Biochemist: The flagellar basal-body rod protein FlgC from Actinomycetota presents helices on which greasy side chains lie among charged and polar ones. How does a minibinder cover the first kind while satisfying the second?

The target is: MTVFGAIGIASTGLTVYRKWIDAVSDNLSNMNTVRSTNEAAYQAKYVVAEAANYGNDTDDGAGVRVQGIALGDAEGRMVYEPDHPLADEGGYVKYPDIDMSSQMTQLIMAQRGYQANAAVVDRAKESYQAALQIGRS

The starting binder is: DPNDTPEEKAEKRRIRKMLKASLKETEALIEYYKKSLEESLGLGGALVDALALIIRILERLKSVLLVVIERLQ

Backbone model:
């Protein structure tokens, strides 16, 4: 495996984790986004990843890229707030069905997976520096 | 929060503690990779670009962690 091949694979993985962190951020920013009861609730975003191939490298560590964004539960939670401008005839509004503890756990998991990919870049840098120190030009 | 069971409240406290530890680690990693980027100037564009990407993602993670920890108070 070349230094450039390892860096390419790791960079793809790092990008997946960036998208994951952004999805968690969006979900948390929308936890209190109220909707009418006849609309879909704000739906949590989930990153869908797929394998990617970088040229002629046949290793299974070919990398990962974002395939798309999947959406979570549209039914939401019915909450009694009769004074809210969006309240229906029964006095209900709709909140997203987002569990804050679950989203925080996702953030920690994303950080841990991110570190594994960053460590690959560290090893590639060390290999490159070691090759230069040998003095073979 | 008034509807949380004692187990749910304990889990939230545990997660908040883990997030604070994650923030400290993230701040340390940012400094580590900034040094690594400086050491890598001139070694190759792909390496420099990967290290810059690492730093940008860590800065984003730090930003999100700060917001989440604030909301847990």

Structural biologist: It lays two helices along that surface. All structures and binding effects here are computed, and only experiments could confirm them. Each variant makes one swap in the incumbent, the best design so far.

Biochemist: What does Y33I do? In the binder's first helix, Tyr33 rests against target Asp122 and hydrogen-bonds to it.

Structural biologist: It comes out behind in the prediction, with no reliable placement on the target. Isoleucine lacks tyrosine's reach and hydroxyl, which probably costs it that bond.

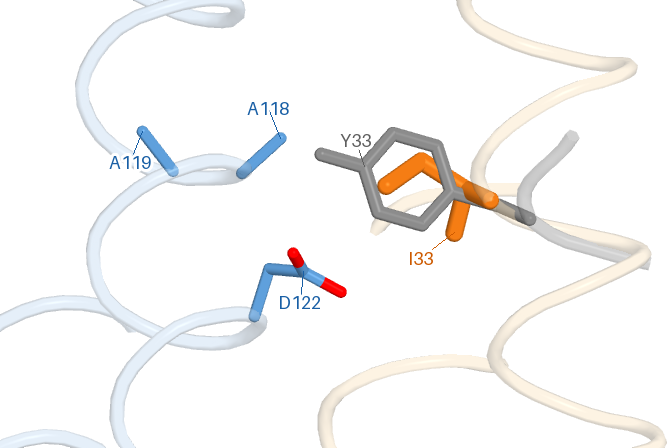
Y33I near target Ala118, Ala119 and Asp122, with the old side chain gray, the new one orange and target residues blue. In every panel, a dashed line is a polar contact in that particular model; only those that persist from model to model count as bonds in the text.

Biochemist: And R56D, in the second helix, where Arg56 has no lasting target contact?

Structural biologist: Predicted affinity increases, and this becomes the incumbent. Asp56 forms a salt bridge with target Arg18, which binder Leu53 now touches too. Pairing opposite charges seems to outweigh the loss of some contacts elsewhere.

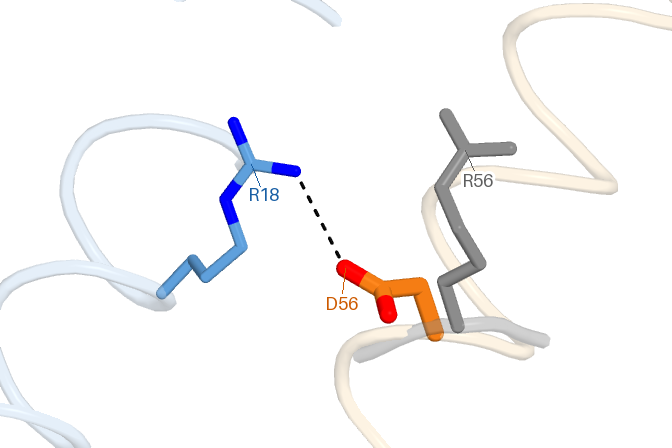
R56D beside target Arg18.

Biochemist: In the first helix, Ser36 hydrogen-bonds to target Lys125. What about S36Y?

Structural biologist: That is expected to reduce affinity sharply. No dependable binding arrangement emerges, so I can only suspect that the ring is too bulky for serine's place.

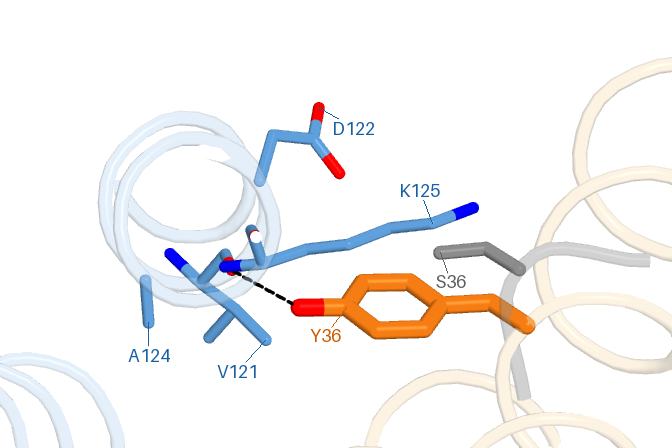
S36Y among target Val121, Asp122, Ala124 and Lys125.

Biochemist: R60K changes a second-helix arginine that touches target Arg18 and pairs with Asp122.

Structural biologist: The prediction is about level, so Arg60 stays. Lysine keeps the salt bridge and touches target Ile21, suggesting that either positive side chain serves.

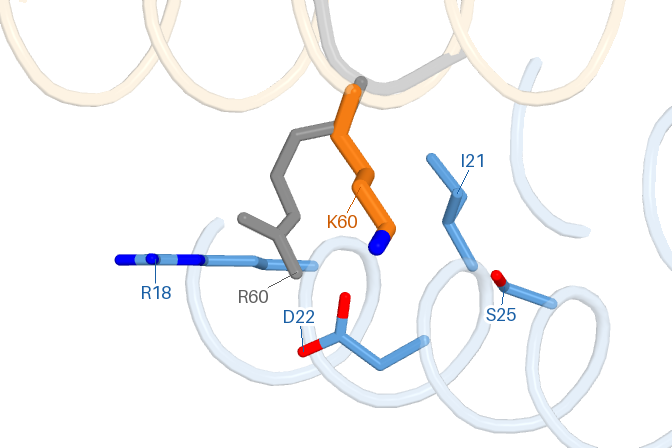
R60K with target Arg18, Ile21, Asp22 and Ser25.

Biochemist: Near the binder's end, Arg71 lies against target Leu28 and Met100 and hydrogen-bonds to the Leu28 backbone. How does R71F fare?

Structural biologist: Predicted affinity decreases. Phenylalanine retains only the Met100 contact, and its inability to donate that hydrogen bond is a likely cause.

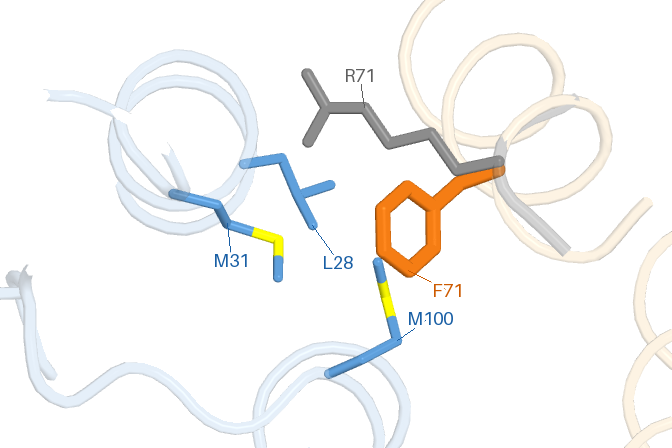
R71F near target Leu28, Met31 and Met100.

Biochemist: What of L47G? Early in the second helix, Leu47 nestles against target Ile7, Lys125 and Tyr128.

Structural biologist: It comes out far behind in the prediction, and how it would sit is uncertain. Glycine removes the hydrophobic side chain and may loosen the helix as well.

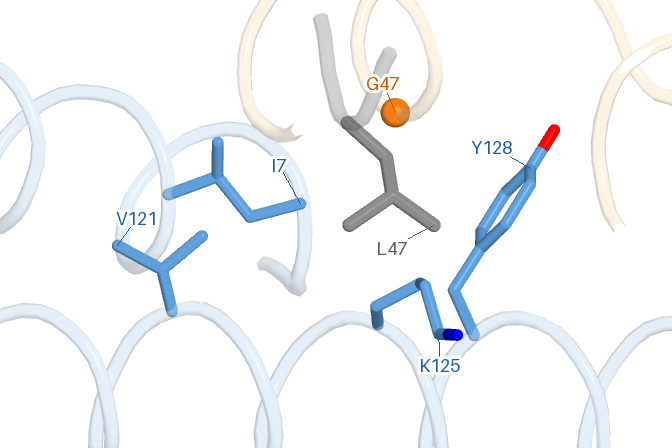
L47G among target Ile7, Val121, Lys125 and Tyr128.

Biochemist: Further along, Ile54 meets target Leu14, Ala118 and Val121. What happens with I54F?

Structural biologist: The swap is expected to reduce affinity, and it yields no trustworthy complex. Both residues are hydrophobic, so shape is the likelier issue: a rigid ring may not fit this patch.

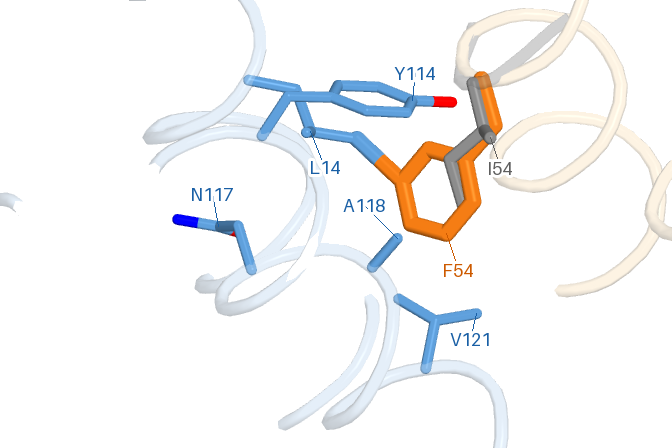
I54F with target Leu14, Tyr114, Asn117, Ala118 and Val121.

Biochemist: And S40Y, late in the first helix, where serine only grazes target Lys125?

Structural biologist: Predicted affinity decreases. Tyr40 contacts target Lys125 and Tyr128 and hydrogen-bonds to Gln129, but binder Glu39 loses its salt bridge to Lys125, and binder Leu51 leaves target Val121. Such losses may outweigh the gains.

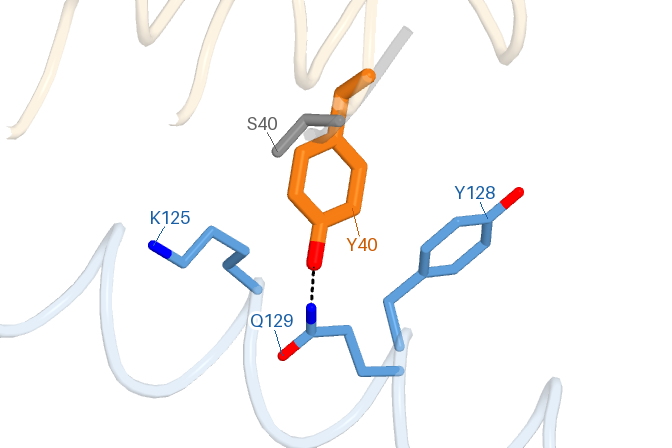
S40Y beside target Lys125, Tyr128 and Gln129.

Biochemist: K35E reverses a first-helix charge that has no regular partner on the target.

Structural biologist: Predicted affinity is essentially unchanged, and Lys35 stays. Glutamate finds no partner either, presumably why the charge matters little.

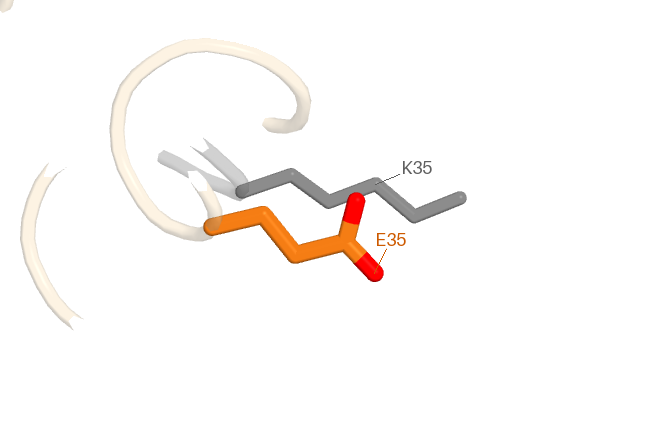
K35E, with no target residue close enough to draw.

Biochemist: In the same helix, Leu19 leans on target Met104. What does L19A do?

Structural biologist: It comes out far ahead in the prediction and becomes the incumbent, keeping Asp56. Alanine still touches Met104, while binder Glu11 gains a hydrogen bond to target Ser101, and binder Ile15 reaches Met100 and Ser101. The smaller side chain may let this end of the helix settle more snugly.

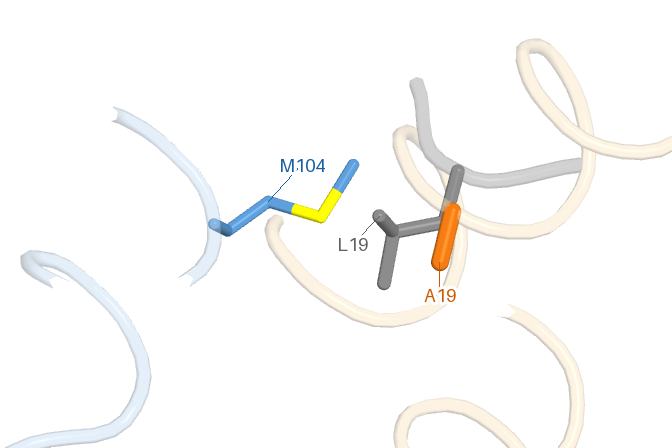
L19A beside target Met104.

Biochemist: One turn along, Ser22 hydrogen-bonds to target Gln111. How about S22Q?

Structural biologist: The two are roughly tied in the prediction, so serine remains. Glutamine keeps the bond and adds contact with target Met104, to no evident benefit.

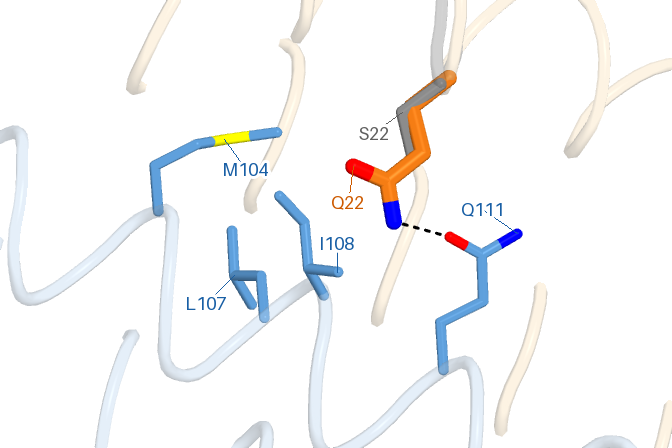
S22Q with target Met104, Leu107, Ile108 and Gln111.

Biochemist: I57D puts a charge in the second helix, where isoleucine touches target Leu14, Arg18 and Tyr114.

Structural biologist: Expected affinity holds about steady, and Ile57 stays. Aspartate forms a salt bridge with Arg18 and a hydrogen bond with Tyr114, but neither it nor binder Leu53 now touches Leu14. Polar gains may just offset lost hydrophobic contact.

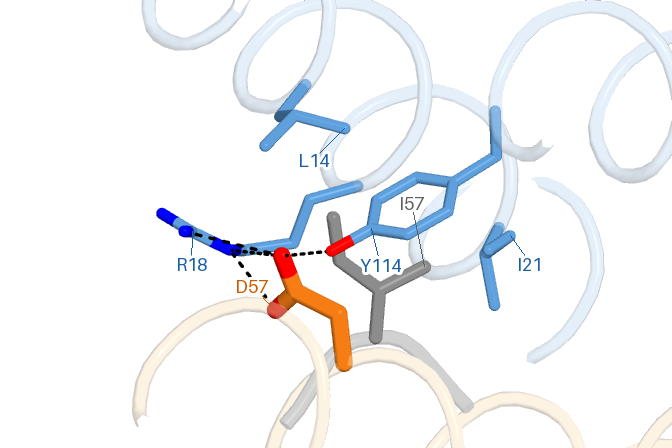
I57D among target Leu14, Arg18, Ile21 and Tyr114.

Biochemist: And L29D? That first-helix leucine only brushes target Tyr114 and Gln115.

Structural biologist: This is expected to enhance affinity, and it joins Asp56 and Ala19 in the incumbent. Asp29 hydrogen-bonds to Tyr114, plausibly turning an underused hydrophobic position into an acceptor for the tyrosine hydroxyl.

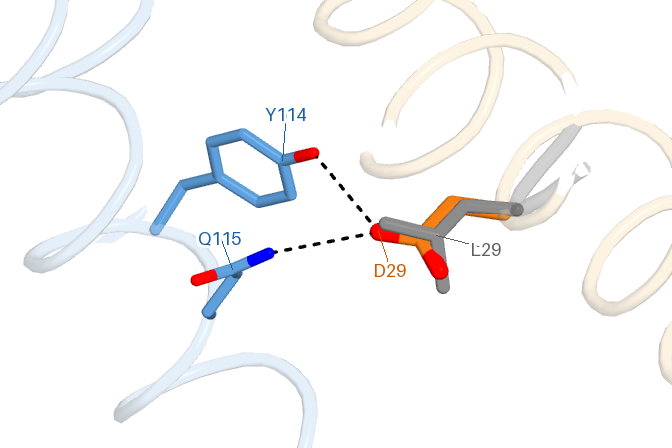
L29D near target Tyr114 and Gln115.

Biochemist: Binder Arg71 still bonds to the target's Leu28 backbone and touches Met100. What about R71Y?

Structural biologist: The variant comes out behind in the prediction. Tyrosine lies against target Met31 and Met100 but, like phenylalanine, misses the backbone bond, which strengthens the case that this bond matters.

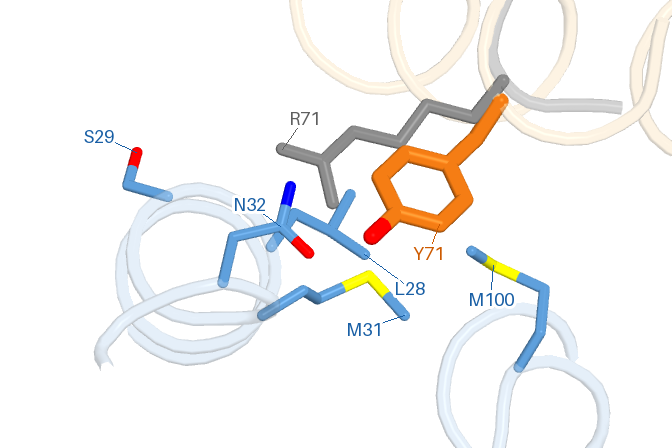
R71Y with target Leu28, Ser29, Met31, Asn32 and Met100.

Biochemist: In the loop between the binder's helices, Leu43 touches target Leu132. What follows from L43P?

Structural biologist: Predicted affinity hardly moves, so leucine is retained. Proline touches target Tyr128 instead, apparently an even trade in a loop that can accommodate it.

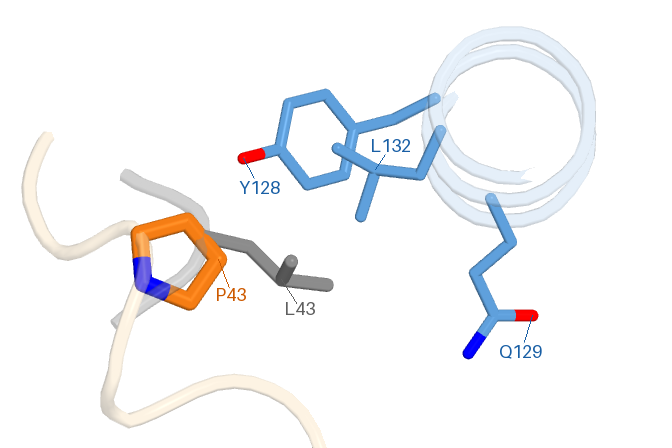
L43P near target Tyr128, Gln129 and Leu132.

Biochemist: And A46E, early in the second helix, where alanine meets target Phe4?

Structural biologist: It draws about level in the prediction, leaving the incumbent in place. Glutamate touches target Phe4 and Ile7 but gains no salt bridge, perhaps why it adds little.

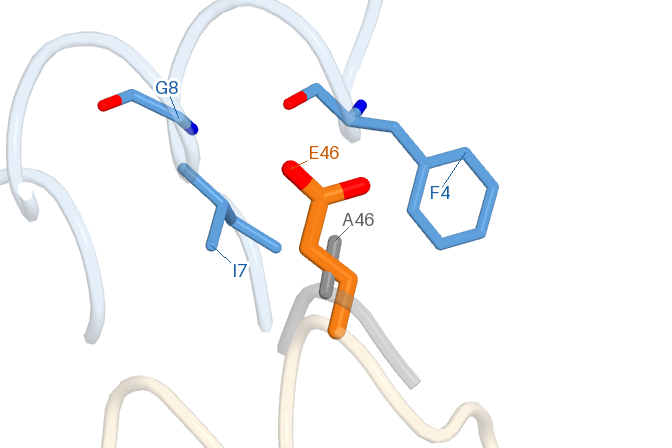
A46E beside target Phe4, Ile7 and Gly8.

Biochemist: Which design is best overall?

Structural biologist: The one carrying R56D, L19A and L29D. It comes out far ahead of the start in the prediction, with a confidently modelled interface.

Its sequence is: DPNDTPEEKAEKRRIRKMAKASLKETEADIEYYKKSLEESLGLGGALVDALALIIDILERLKSVLLVVIERLQ

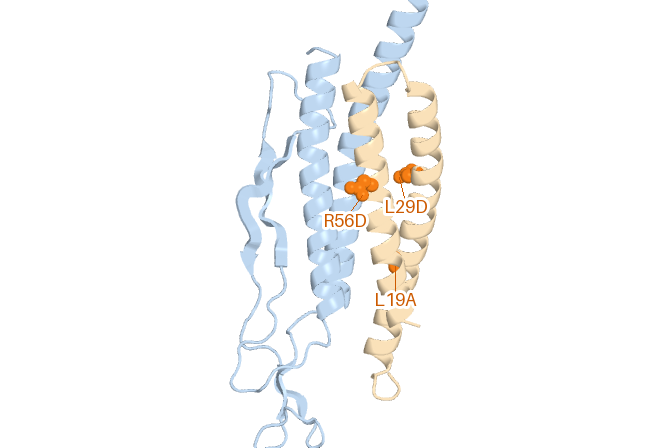
The whole final complex, with the target pale blue, the binder pale orange and the side chains changed from the start as orange spheres.

Biochemist: So what does this target want from a binder?

Structural biologist: The predictions favor aliphatic side chains at binder positions 47 and 54, facing the target's Ile7, Leu14 and Val121, and a small one at 19, against Met104. Around these, they favor polar groups with specific target partners: Asp56 for Arg18, Asp29 for Tyr114, Tyr33 for Asp122, Ser36 for Lys125, Arg71 for the Leu28 backbone, and arginine or lysine at 60 for Asp22.

Binder positions 22, 35, 43, 46 and 57 tolerate the swaps tried. The predictions argue against glycine at 47, isoleucine at 33, and the aromatic replacements at 36, 40, 54 and 71, even where a ring adds contacts.